A threonine on one strand of large ribosomal subunit protein bL21 sits at the middle of this site. Its backbone hydrogen bonds to the backbone of the antibody's CDR-H3, much as neighbouring strands pair in a sheet.

The target sequence is: MFAIIKTSGRQLKVEKDQTIFVEKIDKNEGETITFTDILFINGKIGTPYVENASVTGIIEKQGKAKKIVVYRHNPKSTHKRKLGHRQLFTKVKITELKG

The binder is an antibody Fv that starts as: VH: EVQLVESGGGLVQPGGSLRLSCAASGFEFRYFGMNWVRQAPGKGLEWVGEIRSKARKYTTHYAESVKGRFTISRDDSKNSLYLQMNSLKTEDTAVYYCARVLKILNSSGIYNGGYDPWGQGTTVTVSS VL: DIVMTQTPLSLSVTPGQPASISCKSSQSLEYSKGKYALNWVLQKPGQSPQRLIYEESRRDSGVPDRFSGSGSGTDFTLKISRVEAEDVGVYYCMQSYKGYTFGQGTKLEIK

In silico complex, binder last:
Amino acid sequence: MFAIIKTSGRQLKVEKDQTIFVEKIDKNEGETITFTDILFINGKIGTPYVENASVTGIIEKQGKAKKIVVYRHNPKSTHKRKLGHRQLFTKVKITELKG
Amino acid sequence: EVQLVESGGGLVQPGGSLRLSCAASGFEFRYFGMNWVRQAPGKGLEWVGEIRSKARKYTTHYAESVKGRFTISRDDSKNSLYLQMNSLKTEDTAVYYCARVLKILNSSGIYNGGYDPWGQGTTVTVSS
Amino acid sequence: DIVMTQTPLSLSVTPGQPASISCKSSQSLEYSKGKYALNWVLQKPGQSPQRLIYEESRRDSGVPDRFSGSGSGTDFTLKISRVEAEDVGVYYCMQSYKGYTFGQGTKLEIK
């Protein structure tokens, strides 16, 4: 059984015991979270969400994605500027699907 | 199957003590906050207290009517929740339920989604 | 503490007819814009309570679509579009915004 959830503007296919990476959720590692924006589960298609469905997971890690380095090229110059940006993410292990 | 089963209820005298247990199965108990809720005969539901997960440092909170007399604890290695009741009064007579707290995330944010599941309940009678 | 007040406390309904239960909170239950930490719980005769509706209007798994929740701020309603014999029991609203408190319950019976 699988579900398709919507979180942070993205659609993710999820199954029990799968690990997913989502935008930062303001919760501690070892806390749980239940997603209710379920687009599809168990043959049911949402309009836009399946009304009586949910997906529960455990927050395993709060982290930062790989640092993005932006270079501006100037053929007459060796000057490089680094612009650092890191997307915050939450690692979630899926443990329950209801629907 | 996600399941909670209470035990340890019985008849006690006023001023006595009793320890209730709640056995969890079918889910990873150690990650969830847990509550006790009671129901006096012929009455509605009344929150008794809560204990949070390890991630929230096992903090506890109690209804004013039981504060100082009741203690909630848990043993994550045994998937078990406990309610130690001391200095019992006749008004503590009730069916006691344990319940699992869910945290809901949707496009609007995070909130407490109530209890799912509830246990079957265990009866405590405080009578002379 | 947030006080939850239900009306009516008892309701007797002919099968197939609608039912409506009101719940008022002493404070707003808004945890996010337009979203409320209000739940409905059903206790059928001889059974433990079970979650019926959460987040004010979301049905739990296995709950028929004849059940609907609505409301905002401090005023909430549970509606049953066509009451069936299996719907008998006591319905509680419960806030989960600041702590946990229950309404007094509404006993639903079939005429």
């Amino acid at each position: 059984m699988f579900a398709i959830i919507k979180t942070s503007g993205r659609q993710l296919k999820v199954e029990k015991d799968q690990t997913i990476f989502v935008e930062k959720i303001d919760k501690n590692e070892g806390e749980t979270i239940t997603f209710t924006d379920i687009l599809f589960i168990n043959g049911k298609i949402g309009t836009p969400y399946v009304e009586n469905a949910s997906v529960t997971g455990i927050i395993e890690k709060q982290g930062k994605a790989k640092k993005i380095v932006v270079y501006r090229h100037n053929p007459k110059s060796t000057h490089k500027r680094k612009l650092g940006h890191r997307q915050l993410f939450t690692k979630v292990k899926i443990t329950e699907l209801k629907g | 199957e996600v399941q909670l089963v209470e035990s340890g209820g019985g008849l006690v005298q006023p001023g006595g003590s009793l320890r209730l247990s709640c056995a969890a199965s079918g889910f990873e108990f150690r990650y969830f906050g847990m509550n006790w809720v009671r129901q006096a005969p012929g009455k509605g539901l009344e929150w008794v207290g809560e204990i949070r997960s390890k991630a929230r440092k096992y903090t506890t909170h109690y209804a004013e009517s039981v504060k100082g007399r009741f203690t909630i604890s848990r043993d994550d290695s045994k998937n078990s929740l406990y309610l130690q009741m001391n200095s019992l009064k006749t008004e503590d007579t009730a069916v006691y339920y344990c319940a699992r707290v869910l945290k809901i995330l949707n496009s609007s944010g995070i909130y407490n989604g109530g209890y799912d599941p509830w246990g079957q309940g265990t009866t405590v009678t405080v009578s002379s | 503490d947030i006080v939850m007040t239900q009306t009516p406390l008892s309701l007797s309904v002919t099968p197939g007819q609608p039912a409506s239960i009101s719940c008022k909170s002493s404070q707003s239950l808004e945890y996010s814009k337009g979203k409320y930490a209000l739940n409905w719980v059903l206790q059928k005769p001889g059974q433990s309570p079970q979650r019926l509706i959460y987040e004010e209007s979301r049905r739990d798994s296995g709950v028929p679509d004849r059940f609907s929740g609505s409301g905002s701020g401090t005023d909430f309603t549970l509606k049953i579009s066509r009451v069936e014999a299996e719907d008998v029991g006591v319905y509680y609203c419960m806030q989960s915004y600041k702590g946990y408190t229950f309404g007094q319950g509404t006993k639903l019976e079939i005429k």

All structures and effects on binding described here come from computational prediction, and none has been measured. Numbering runs sequentially along each chain rather than by an antibody scheme. Binder residues are marked heavy or light, and each design is an edit of the incumbent, meaning the best design so far.

Heavy E28W scores level with the starting design, which stays the incumbent. In CDR-H1, heavy Glu28 lies against target Ile58 and forms a salt bridge with target Lys93. Tryptophan keeps the Ile58 contact and exchanges the salt bridge for packing against target Thr95. Either the two interactions are worth about the same, or neither matters much.

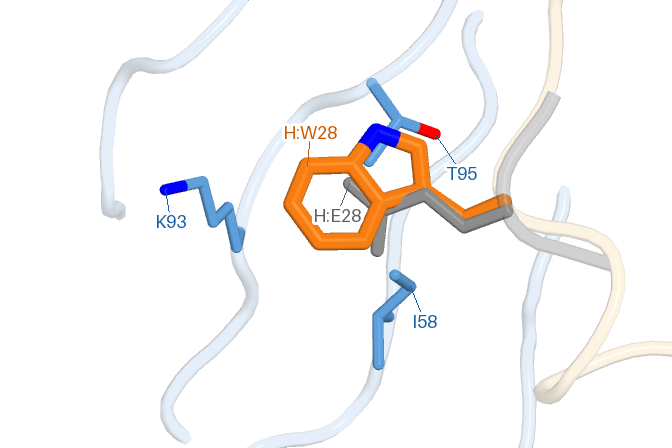
Heavy E28W, with the old side chain in gray, the new one in orange, and target Ile58, Lys93 and Thr95 in blue. Throughout, dashed lines are the polar contacts of just the one model drawn; the description keeps to bonds found in a majority of the models.

Heavy I104T, in CDR-H3, is predicted to be harmless but no improvement, so it is not kept. Heavy Ile104 rests on target Thr34 and Thr36, and threonine touches both as well. The two side chains share a branch at the beta carbon, and this partly polar surface seems to accept a hydroxyl as readily as hydrocarbon.

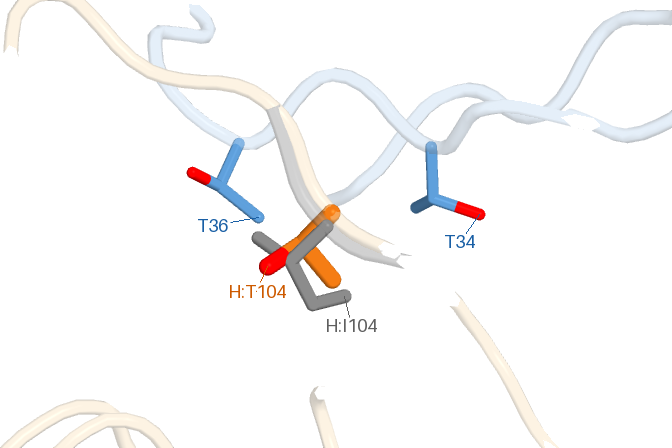
Heavy I104T beside target Thr34 and Thr36.

Heavy L105E gives a poorer predicted binder. Heavy Leu105 does two jobs: its backbone hydrogen bonds to the backbone of target Thr34 and Thr36, and its side chain nestles against target Ile25, Ile33 and Phe35. Glutamate preserves the backbone pairing and still reaches Ile33 and Phe35, but loses Ile25. It adds a hydrogen bond to target Thr7, while heavy Asn106 gains one to target Thr36. Those bonds probably cannot repay the cost of moving a charge out of water and into a hydrophobic patch. Leucine stays.

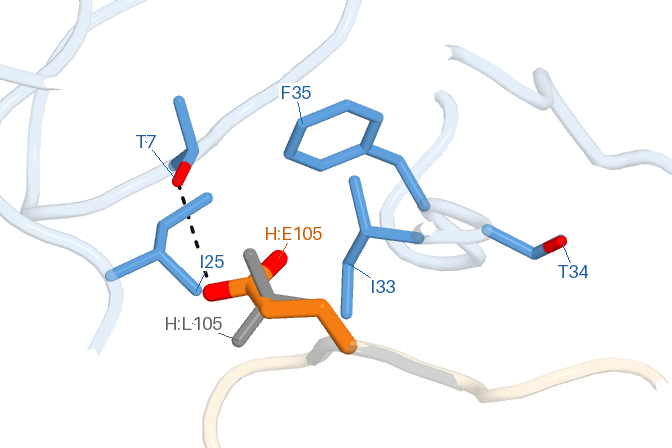
Heavy L105E among target Thr7, Ile25, Ile33, Thr34 and Phe35.

With heavy I104V, the prediction hardly moves and the incumbent stands. Valine is one carbon smaller than isoleucine, and it holds on to target Thr36 while giving up the packing against target Thr34. Taken with the threonine result, this suggests some latitude among beta-branched side chains here.

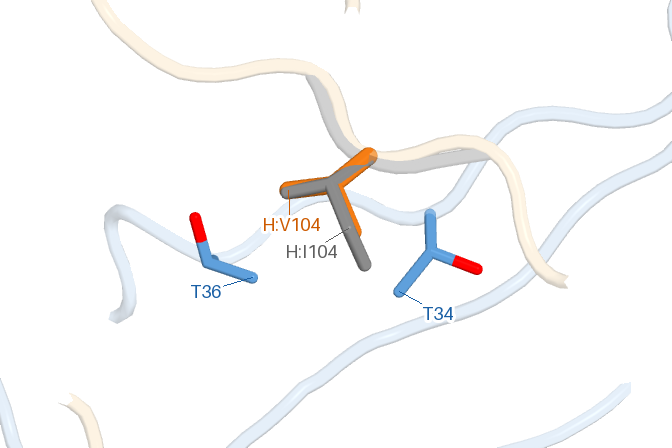
Heavy I104V with target Thr34 and Thr36.

Heavy E28G scores about the same as the incumbent and is set aside. Removing the side chain removes both the packing against target Ile58 and the salt bridge to target Lys93, leaving no lasting contact. Since glutamate, tryptophan and glycine all fare alike, the position appears to contribute little.

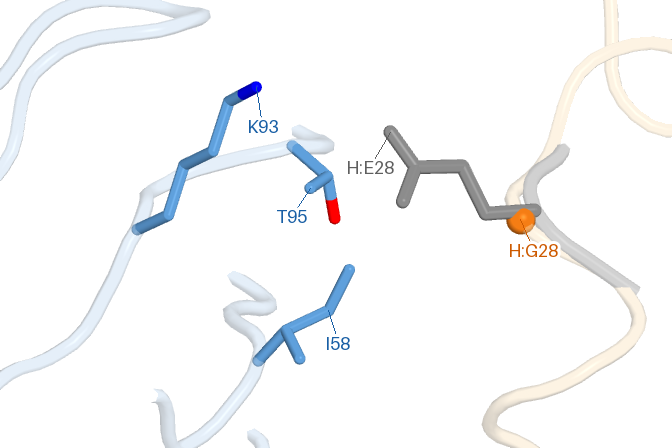
Heavy E28G near target Ile58, Lys93 and Thr95.

Heavy D116Q is predicted to be neutral, so aspartate remains. Heavy Asp116, at the base of CDR-H3, forms a salt bridge with target Lys98, whereas glutamine only grazes that lysine. Elsewhere, light Arg58 loses its packing and hydrogen bond with target Thr36, and light Arg51 no longer sits close to the like charge of Lys98. Relief of that repulsion may offset the lost attractions.

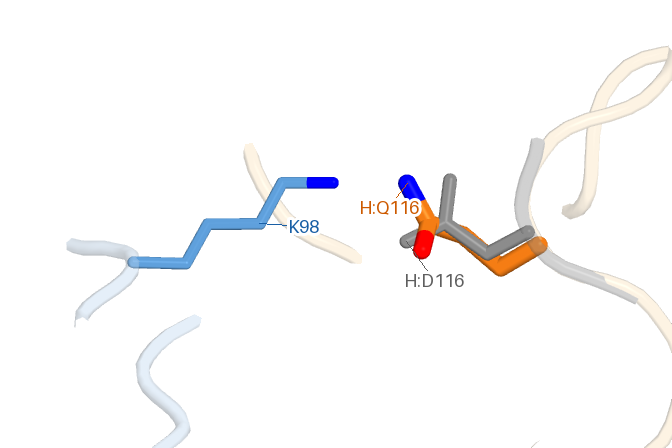
Heavy D116Q next to target Lys98.

Heavy F32N scores below the incumbent and is dropped. In CDR-H1, the ring of heavy Phe32 lies across target Thr32 and Thr56. With asparagine, the complex cannot be placed reliably, so there are no new contacts to interpret. A plausible reading is that a small polar amide cannot replace the broad surface a ring offers to threonine methyl groups.

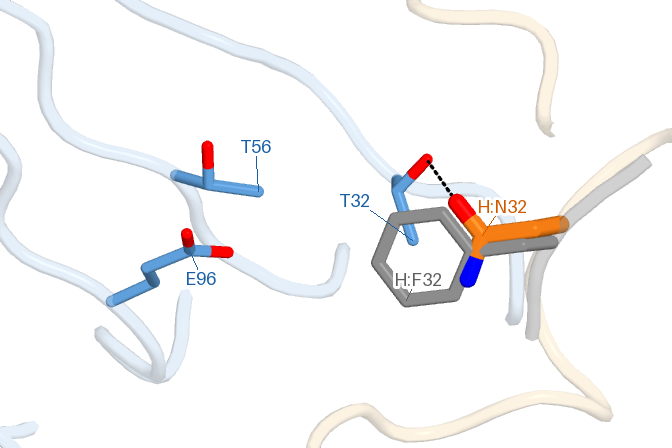
Heavy F32N with target Thr32, Thr56 and Glu96.

In CDR-H2, heavy R56K makes neither a better nor a poorer predicted binder, and arginine is retained. Heavy Arg56 leans on target Glu31, and lysine does likewise. Both put a long, positively charged side chain beside an acidic residue, which may be why they are interchangeable here.

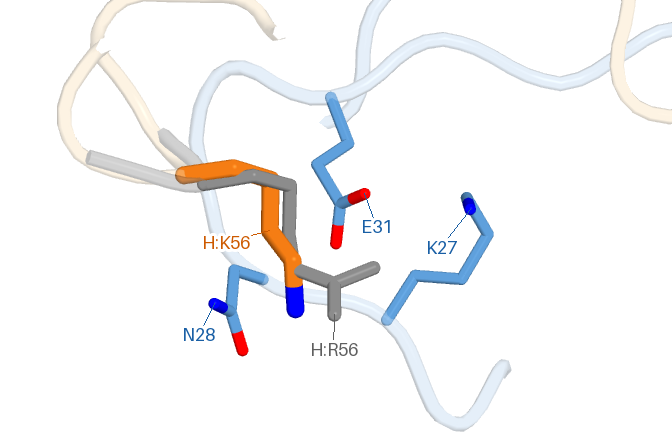
Heavy R56K alongside target Lys27, Asn28 and Glu31.

Heavy A55L is predicted to be very harmful and is discarded. Heavy Ala55, also in CDR-H2, sits against target Gly30, where the lack of a side chain lets the binder come close to the target's backbone. The leucine design has no dependable binding geometry. The likely cause is crowding, since a gap that suits a methyl group may have no room for leucine.

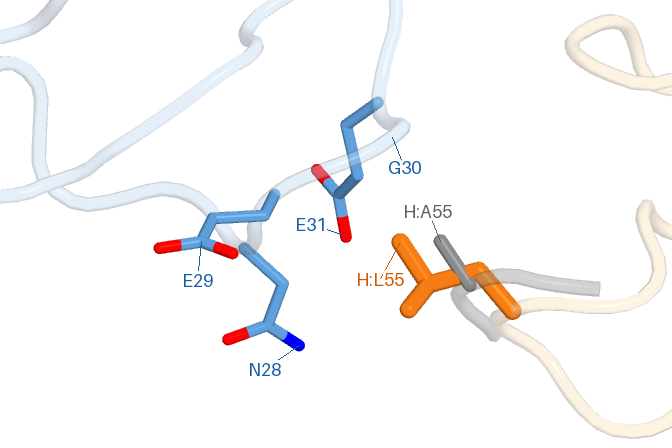
Heavy A55L facing target Asn28, Glu29, Gly30 and Glu31.

Light R59I scores on a par with the incumbent and is not adopted. In this structure, light Arg59 of CDR-L2 only brushes target Glu51 and Asn52, and isoleucine just skims Asn52. With such marginal contact, there seems little to gain or lose.

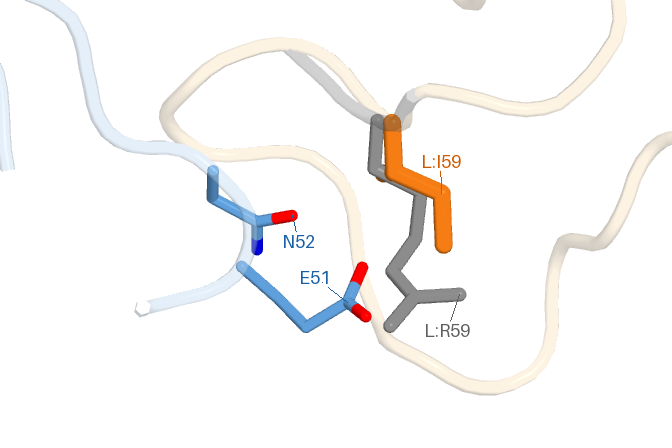
Light R59I near target Glu51 and Asn52.

Heavy G33P gives a better predicted binder and becomes the incumbent. Neither glycine nor proline makes steady contact with the target, so the contacts do not explain the gain. Proline does restrict a backbone that glycine leaves flexible, and it might steady CDR-H1 right beside heavy Phe32, but that is an inference.

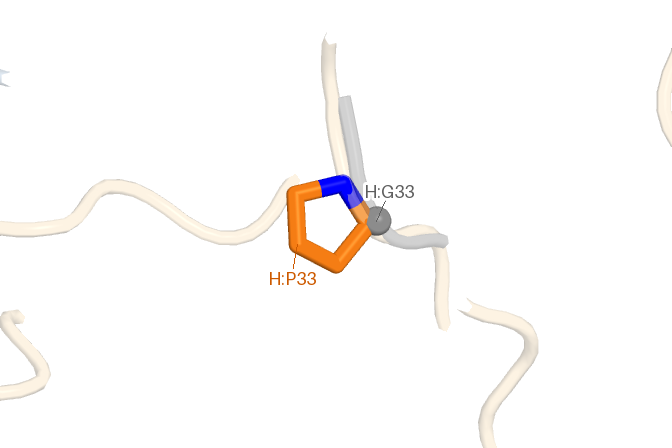
Heavy G33P, with no target residue close enough to be drawn.

Heavy I110L, added to G33P, scores above the incumbent and is carried forward. In the proline design, heavy Ile110 of CDR-H3 contacts target Lys27 and Ile33, and leucine has the same partners. The edit moves a branch one carbon farther from the backbone without changing size. That may fit the surface or the loop more comfortably, although the contacts alone show no reason for the difference.

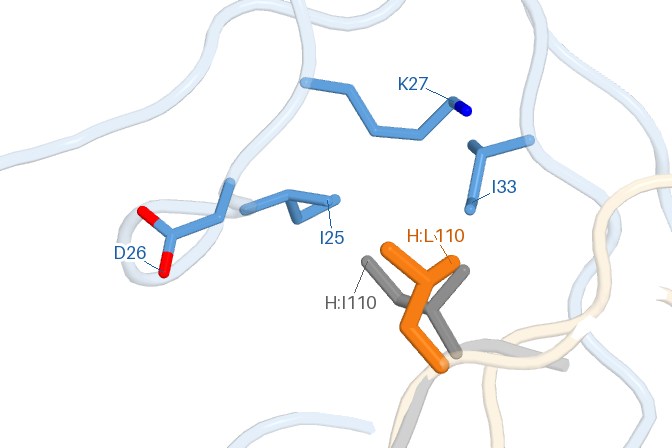
Heavy I110L among target Ile25, Asp26, Lys27 and Ile33.

Heavy A55M scores far below the incumbent, so alanine stays. Heavy Ala55 still rests on target Gly30 before the edit, and afterwards no trustworthy arrangement of the complex emerges. Methionine is unbranched and more flexible than leucine, yet it too brings a large loss. That points to bulk as the problem, more than any particular shape.

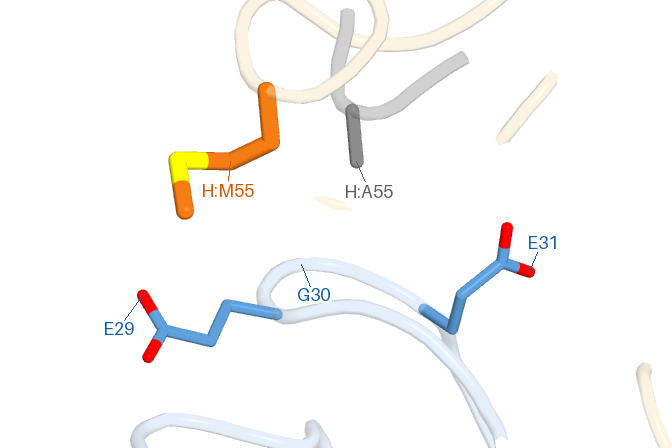
Heavy A55M facing target Glu29, Gly30 and Glu31.

Light R59K leaves predicted binding essentially unchanged and is not taken up. In the current incumbent, light Arg59 forms a salt bridge with target Glu51, while lysine makes only glancing contact with target Asn52. The bridge can go at no evident cost, perhaps because a charge pair at the edge of an interface competes with water.

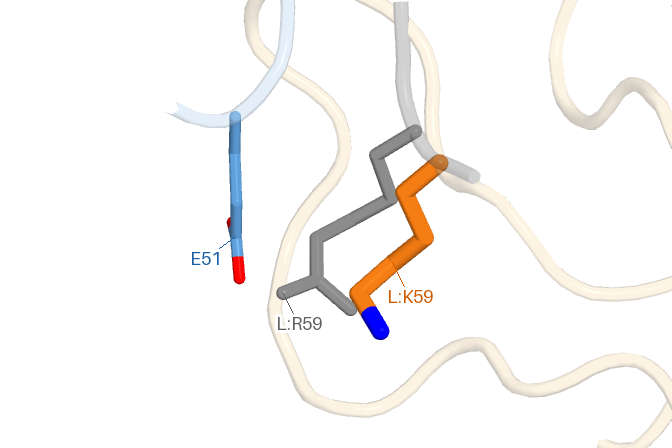
Light R59K beside target Glu51.

Heavy K103Y is predicted to be helpful, and it joins G33P and I110L in the incumbent. Heavy Lys103 of CDR-H3 lies against target Lys27 and pairs its backbone with that of target Thr34. Tyrosine keeps both interactions but replaces a positive charge with a neutral ring, probably a better neighbour for the target lysine's hydrocarbon stem and charged tip. Elsewhere, heavy Arg52 gains a salt bridge to target Glu31 and light Ser61 comes against target Lys98, so the benefit may not be entirely local.

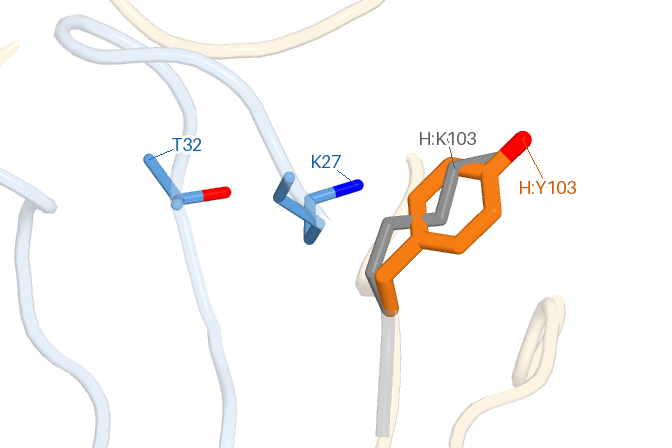
Heavy K103Y with target Lys27 and Thr32.

The best design overall is heavy G33P+I110L+K103Y with the light chain unchanged. It is a far better predicted binder than the start, and its interface is modelled with confidence.

Its sequence is: VH: EVQLVESGGGLVQPGGSLRLSCAASGFEFRYFPMNWVRQAPGKGLEWVGEIRSKARKYTTHYAESVKGRFTISRDDSKNSLYLQMNSLKTEDTAVYYCARVLYILNSSGLYNGGYDPWGQGTTVTVSS VL: DIVMTQTPLSLSVTPGQPASISCKSSQSLEYSKGKYALNWVLQKPGQSPQRLIYEESRRDSGVPDRFSGSGSGTDFTLKISRVEAEDVGVYYCMQSYKGYTFGQGTKLEIK

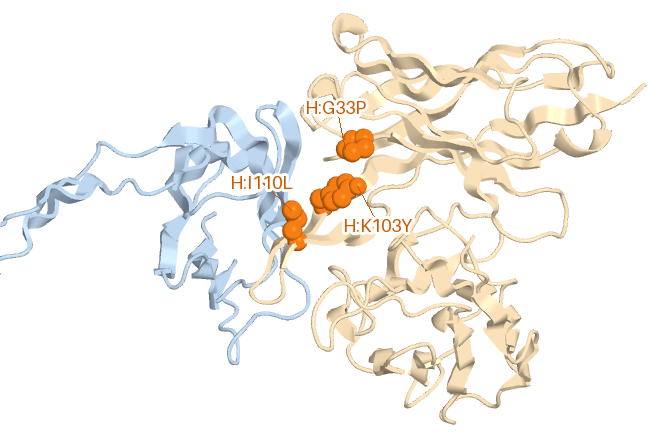
The whole final complex, with the target in pale blue, the binder in pale orange, and the side chains changed by heavy G33P+I110L+K103Y as orange spheres.

For this target, the predictions favor a CDR-H3 that pairs its backbone with target Thr34 and Thr36 through heavy positions 103 and 105 and covers the adjoining surface with uncharged side chains. That means leucine at heavy 105 against target Ile25, Ile33 and Phe35, leucine at heavy 110 against target Lys27 and Ile33, and tyrosine at heavy 103 beside Lys27. In the other heavy loops, they favor phenylalanine at 32 over target Thr32 and Thr56, proline at 33, and the small alanine at 55 opposite target Gly30.

Heavy positions 28, 56, 104 and 116 and light position 59 tolerate the replacements tried, and the salt bridges from heavy 28, heavy 116 and light 59 each look dispensable when removed singly. Those from heavy Arg100 to target Glu96, light Arg58 to target Asp37 and light Asp60 to target Lys98 appear in both the starting and final designs, but their worth is untested. The things predicted to weaken binding are a negative charge in the hydrophobic patch at heavy 105, a small polar residue in place of the ring at heavy 32 and, most of all, a bulky side chain at heavy 55.